Designing a minibinder against an EthD family reductase

The binder covered a mixed surface on an EthD family reductase from Candidatus Binatus sp., where helices bearing aromatic and positively charged side chains lay beside a proline-rich loop and a hydrophobic strand. The starting minibinder had 65 residues in three helices. None of these binders was made or assayed, so every structure and binding effect below was computed.

Target sequence: MIKAFNFFKRKSGLSIDDFRNCWLNEHAAIIRAIPELRRYVASITLPSAYRNREPLYDGISEAWFDDEAALRSSANSAPRRAASADDAKFVDMSTTGSIIVDEIVQKDGRPADDAVKMFSLLTRKPGTDVAAFQSYWRTHHGPLAAKIPQARRYIQCHVRPSSYADGRAPRYDGVAELWFDSFDAVRDSGKTDEYRAVKIDEPKFLALPFPFLIASEHRIV

Starting binder: MSEEDEIAAEYLAALLDLLESSDDSESSEDFMDRLYDLNYAYWTRRNKIRSSSSDDSEESKLYRI

Backbone model:
Amino acid sequence: MIKAFNFFKRKSGLSIDDFRNCWLNEHAAIIRAIPELRRYVASITLPSAYRNREPLYDGISEAWFDDEAALRSSANSAPRRAASADDAKFVDMSTTGSIIVDEIVQKDGRPADDAVKMFSLLTRKPGTDVAAFQSYWRTHHGPLAAKIPQARRYIQCHVRPSSYADGRAPRYDGVAELWFDSFDAVRDSGKTDEYRAVKIDEPKFLALPFPFLIASEHRIV
Amino acid sequence: MSEEDEIAAEYLAALLDLLESSDDSESSEDFMDRLYDLNYAYWTRRNKIRSSSSDDSEESKLYRI
């Protein structure tokens, strides 16, 4: 099982509510017809991010396929062409980005139905080999972040080797996903020794800062 | 020490100070605003020193759903 991430900003002139409705209603119907798509989650950036600034993205999609061949095969289908055409109605196409990943479960928990999901969009420290970055993140850093008491679920999304082929670089080297019961739980986590240990470890293998996004999940498929 | 290393060290120090300075009277929304604003300020500085031209538009279109 592999996962494709997509990162979206709303098209100029749309409200956040219009963007959400286009995605979760009209676009979702097209997504459900995509062949070989096993799961699809739309994460909508929570209103708190808009209080004093524009967040980097208005939403993040996650799409699961059996493998890269299934993903490529689906791309030639009529439903995928319809989805691509529909993107332009509500997405600012100049801001989009995509990565393909393998999921590594660091803490397997069941978040509350109204949990908030934190995405951390990671870039490896300059000069770090990709395999070394992935190994350190999985085996050294991961266990530290798994100890955060308020984090109910923790998944590491490692970018697949195909994304680095021919000297290419993905937009991000990985995505960390943490689920918290609420914004209060996110704030409370920041007061813990466990969170402090995580932040002290990050400069050993990450470029700092990295962007983050806090969102609500909506399962479509 | 590179400029990127300096930005990272300054960011980390400011972040740890932010986390230690929060008390129970601060709302979660105000805490998150401080966290977002700190991150945005240093993210903007980091981006000014990096080349960000590596997005492959043909490969990205293949994966977009």

Each design was built from the best design so far and compared with it. Replaced residues always belong to the binder, and their contact partners to the target.

1. Four replacements came together: tyrosine 11 to arginine, phenylalanine 31 to tyrosine, glutamate 59 to leucine and isoleucine 65 to lysine. The computed effect on binding was strongly negative. Positions 11 and 31 kept their partners, Pro209 and Arg187. Leu59 traded a salt bridge with Arg72 for nonpolar contacts, while the terminal Lys65 left Tyr40, Phe65 and Arg80 for a patch that included Asp87. Elsewhere, binder Arg46 lost its hydrogen bonds to the target's loop backbone. That loss may have mattered, but no single replacement could be blamed, and all were discarded.

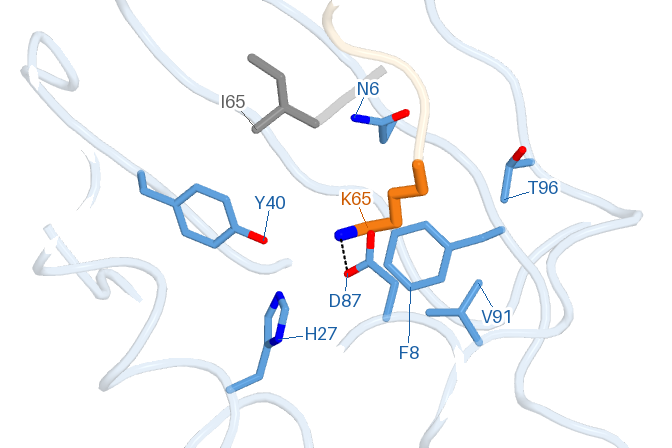
Isoleucine 65 to lysine, with the old binder laid onto the new pose, the old side chain in gray, the new in orange, and target residues including Phe8, Tyr40 and Asp87 in blue. The close-ups each come from a single predicted structure, whose polar contacts are dashed; some don't hold up in repeat predictions, and the text doesn't count them.

2. If glutamate 59 to glycine were tested, it should come out level with the starting design. Glycine removed the third helix's salt bridge to target Arg72 and made no lasting contact. Exposed charge pairs compete with water, which may explain why this one seemed dispensable. Glutamate stayed.

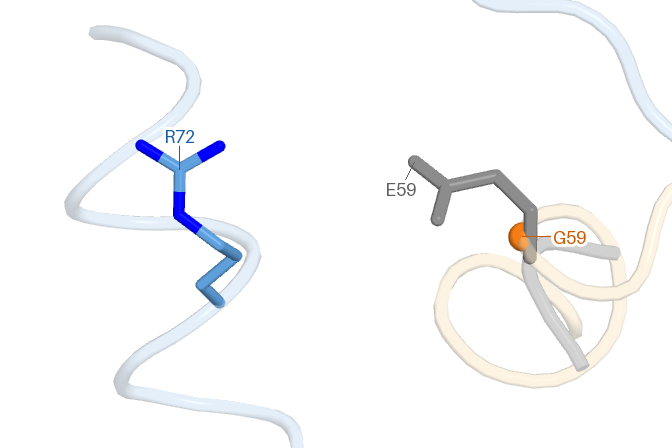
Glutamate 59 to glycine, near target Arg72.

3. Consider alanine 8 to leucine, in the first helix. It lowered the predicted affinity and was dropped. Both residues touched target Leu208, but with leucine present, binder Leu12 lost Lys199 and Pro203, although Trp43 gained Leu56. The extra bulk may have nudged this end of the helix away from the target.

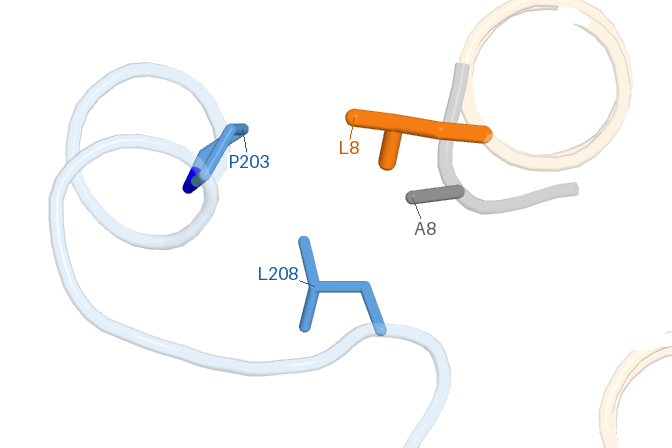
Alanine 8 to leucine, beside target Pro203 and Leu208.

4. The design changing leucine 19 to phenylalanine looked like an improvement in predicted binding. Near the end of the first helix, leucine had rested against Gly190 and Tyr195; phenylalanine kept both and reached Arg187. Glycine leaves room on a helix surface, and a flat ring plausibly filled it better. Binder Leu12 and Leu16 also gained contacts and Ser22 formed a hydrogen bond to Arg187, while Asp24 lost its salt bridge to Lys191 and Ser28 lost Asp184. This became the best design so far.

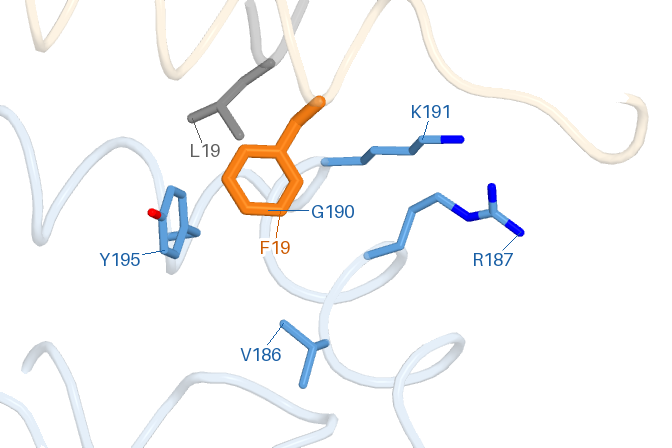
Leucine 19 to phenylalanine, among target Arg187, Gly190 and Tyr195.

5. For leucine 16 to histidine, computed binding was flat. Leucine had leaned on Tyr195, whereas the more polar histidine only grazed Arg196, and binder Glu20 lost its salt bridge to that arginine. Neither interaction appeared essential. Leucine was retained.

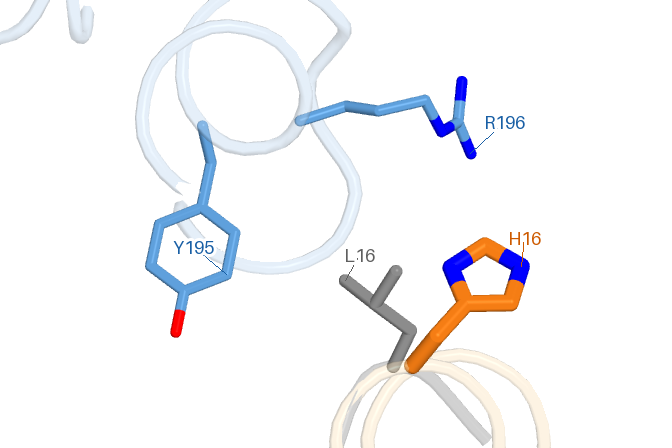
Leucine 16 to histidine, near target Tyr195 and Arg196.

6. Aspartate 33 to serine, tyrosine 36 to isoleucine, glutamate 59 to aspartate and isoleucine 65 to arginine, if tested together, should come out ahead of the best design so far. In the second helix, Ser33 gave up salt bridges to Arg51 and Arg53 but kept a hydrogen bond to Asn52. Ile36 lost Arg53 and a hydrogen bond to the backbone of Ile214, and nestled against Ala49, Phe212 and Ile214, a nonpolar patch suited to a branched hydrocarbon. Asp59 and Arg65 made no persistent contacts, and neighboring tail residues also lost interactions. A better fit of the second helix was one possible explanation, but no replacement could be credited alone. All four were carried forward.

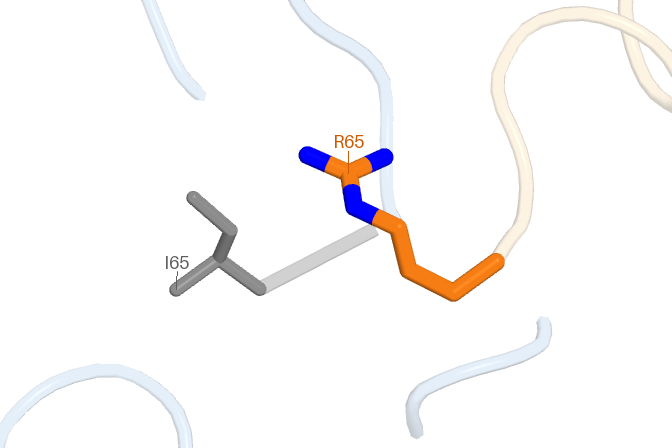
Isoleucine 65 to arginine, with the old binder laid onto the new pose and no target residue close enough to draw.

7. Take leucine 15 to isoleucine, which neither raised nor lowered the predicted affinity. Leucine had lain against Lys199; isoleucine only brushed it and Tyr195. Binder Leu16 picked up a contact with Lys199, perhaps compensating. The replacement was not kept.

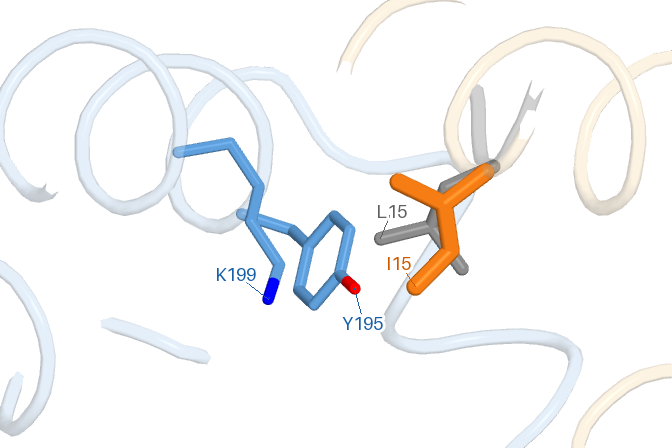
Leucine 15 to isoleucine, near target Tyr195 and Lys199.

8. Changing aspartate 5 to glutamate looked like a wash for modelled binding. Neither acid, early in the first helix, engaged the target. Binder Leu12 lost Pro203 and Leu208 without apparent cost, so the similar loosening in design 3 may not fully explain that result. Aspartate stayed.

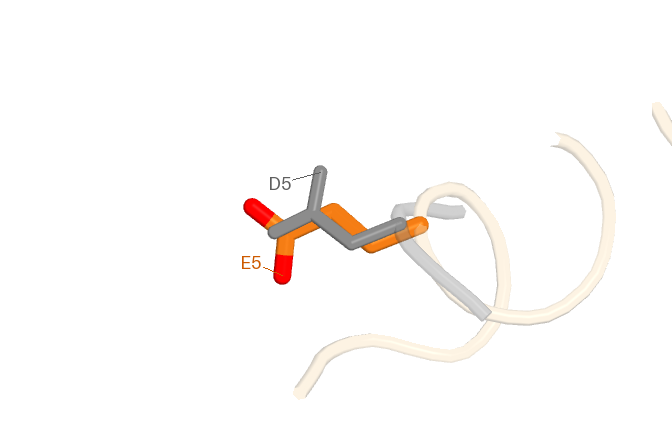
Aspartate 5 to glutamate, with no target residue close enough to draw.

9. With aspartate 23 to serine, computed binding was essentially unchanged. This loop residue bonded to Arg187 through its backbone, which either side chain allowed. Binder Ser22 lost its own hydrogen bond to Arg187, with little evident effect. Aspartate was retained.

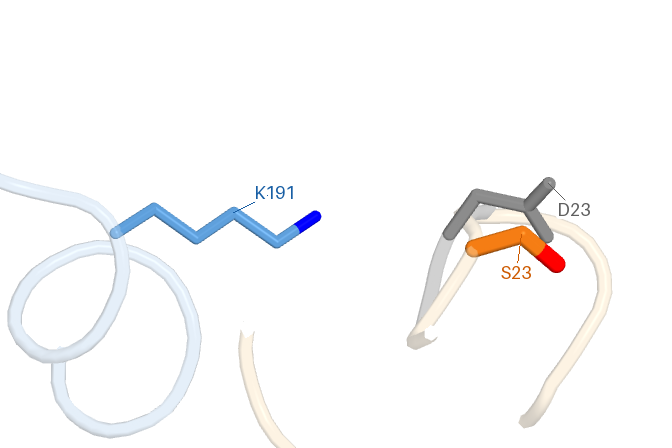
Aspartate 23 to serine, near target Lys191.

10. A test of leucine 16 to phenylalanine would be expected to tie with the best design so far. The ring kept Tyr195 and added Arg196 and Lys199, yet the wider contact brought no clear benefit. Together with the histidine result, this suggested a tolerant position. Leucine remained.

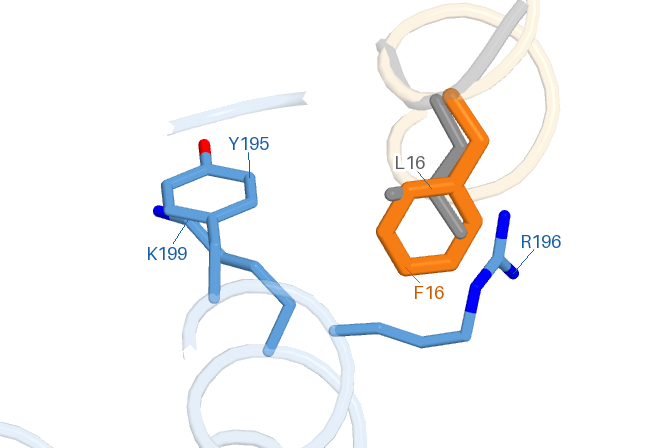
Leucine 16 to phenylalanine, beside target Tyr195, Arg196 and Lys199.

11. Consider leucine 12 to methionine. Predicted affinity stayed about where it was. Leucine had spanned Lys199, Pro203 and Leu208, while the more flexible methionine held only Lys199. As in design 8, the other two contacts seemed expendable. Methionine was not adopted.

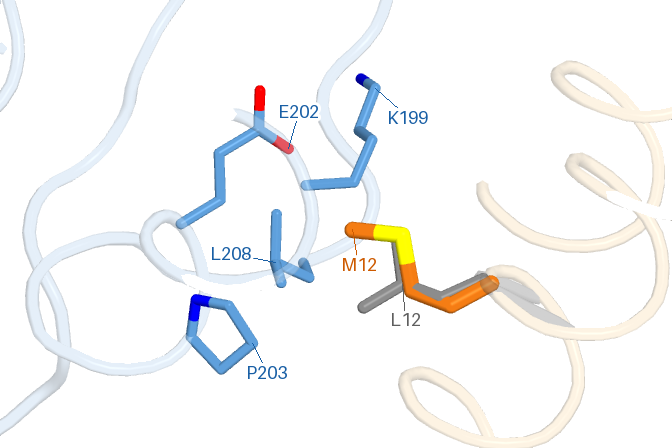
Leucine 12 to methionine, near target Lys199, Pro203 and Leu208.

12. Glutamate 29 to isoleucine looked like no real change in modelled binding. Both side chains, near the start of the second helix, touched Phe183, suggesting that the charge was unnecessary for this contact. Binder Ser33 lost its contact with Arg51. Glutamate stayed.

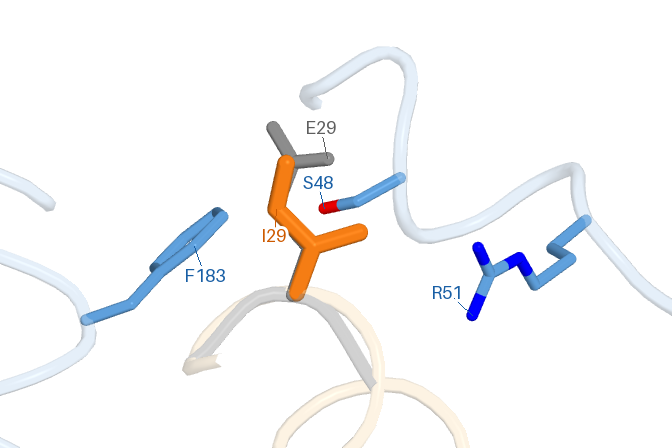
Glutamate 29 to isoleucine, near target Ser48, Arg51 and Phe183.

13. The computed effect of leucine 12 to isoleucine was neutral for binding. Isoleucine preserved the contacts with Lys199, Pro203 and Leu208. This site apparently accepted medium-sized nonpolar side chains of different shapes, and leucine was kept.

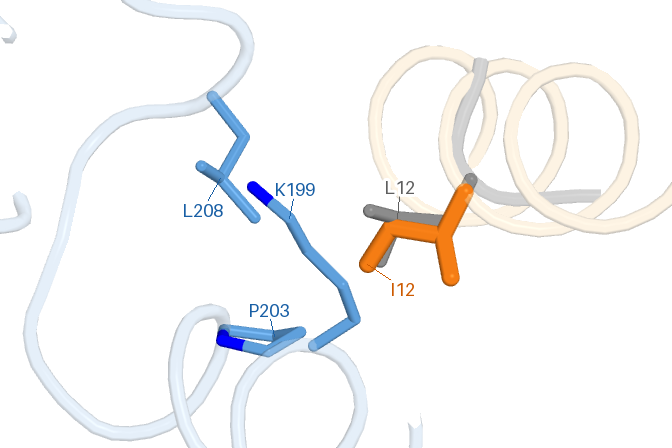
Leucine 12 to isoleucine, against target Lys199, Pro203 and Leu208.

14. If serine 60 to glycine were tested, it should roughly match the best design so far. This third-helix position no longer held the target, and glycine made no contact either, so there was probably little to gain or lose. Serine remained.

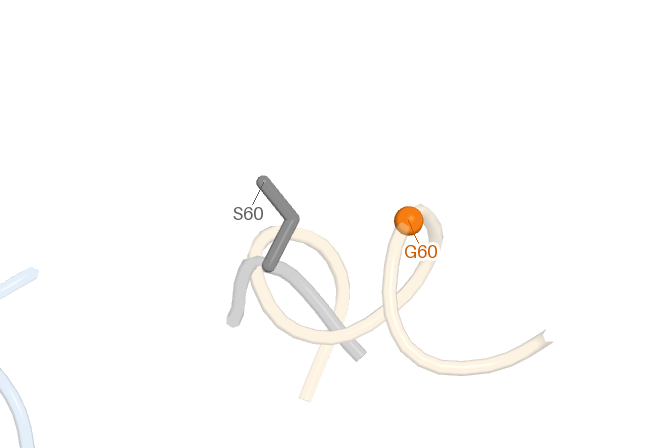
Serine 60 to glycine, with the old binder laid onto the new pose and no target residue close enough to draw.

15. Take phenylalanine 19 to glutamate, glutamate 29 to aspartate, asparagine 39 to glutamate and arginine 46 to tyrosine. Together they sharply lowered the predicted affinity. Glu19 formed a hydrogen bond to Tyr195 but lost Arg187, putting a charge where the ring had been. Asp29 kept Phe183 and bonded to Ser48. Glu39 lost the hydrogen bond to the Phe210 backbone, and Tyr46 lost the one to the Leu208 backbone, touching only Pro209. Asparagine and arginine can donate to backbone carbonyls, whereas charged glutamate cannot. Losing the ring and these bonds plausibly outweighed the new contacts, though the effects were not separated. The design was discarded.

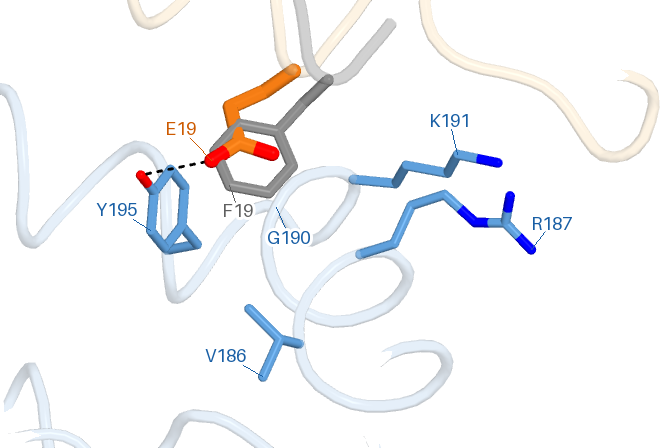
Phenylalanine 19 to glutamate, among target Arg187, Gly190 and Tyr195.

16. The design combining serine 28 to tyrosine, glutamate 29 to lysine, phenylalanine 31 to aspartate and aspartate 37 to leucine looked like a large step backward in predicted binding. It could not be placed reliably on the target, so its contacts were unknown. Previously, Ser28 had sat against Phe183 and Asp184, Glu29 against Phe183 and Phe31 against Arg187, while Asp37 had bonded to Asn52 and Arg53. Crowding, loss of the ring and loss of the salt bridge were all possible causes. None of the replacements was kept.

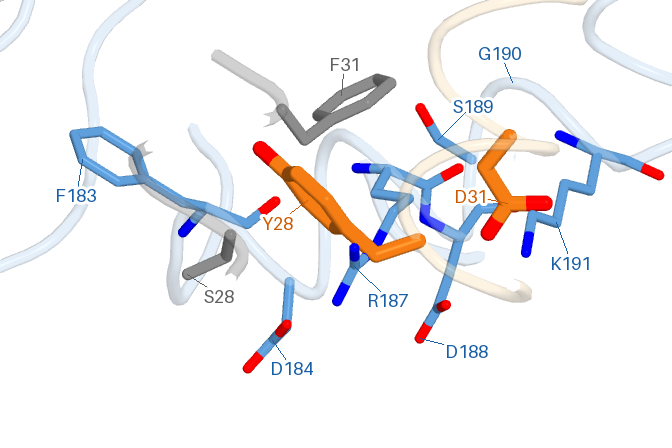
Serine 28 to tyrosine and phenylalanine 31 to aspartate, with the variant laid onto the earlier design's pose near target Phe183, Asp184 and Arg187.

The best overall was design 6, carrying Phe19, Ser33, Ile36, Asp59 and Arg65. It was predicted to bind better than the start, with a confidently modelled interface.

Final binder: MSEEDEIAAEYLAALLDLFESSDDSESSEDFMSRLIDLNYAYWTRRNKIRSSSSDDSEDSKLYRR

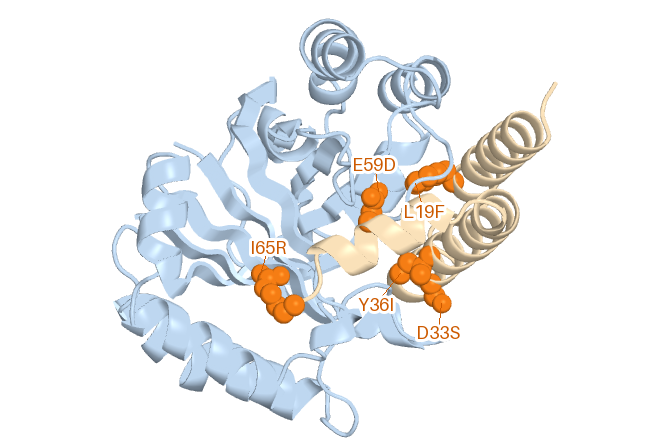
The final complex, with the target in pale blue, the binder in pale orange and side chains that differ from the start as orange spheres.

The predictions favored an interface carried by the binder's first two helices and their connecting loop, without lasting contacts from its tail. The clearest preference was for an aromatic ring at position 19, over target Gly190 and between Arg187 and Tyr195. Position 8 favored small alanine over leucine, whereas positions 12, 15 and 16 tolerated the alternatives tried. Along the second helix, the best design placed nonpolar Met32, Leu35 and Ile36 on the patch formed by target Phe183, Phe212 and Ile214, with Tyr42 and Trp43 against the loop's prolines.

With less certainty, since these were changed only in groups, the predictions favored keeping Phe31 against target Arg187, a small residue at 28, an acid at 37 for target Arg53, and hydrogen-bond donors at 39 and 46 for the loop backbone. They argued against extra bulk at 8, charges in place of the rings at 19 and 31, and assuming that more contacts or salt bridges would raise the predicted affinity.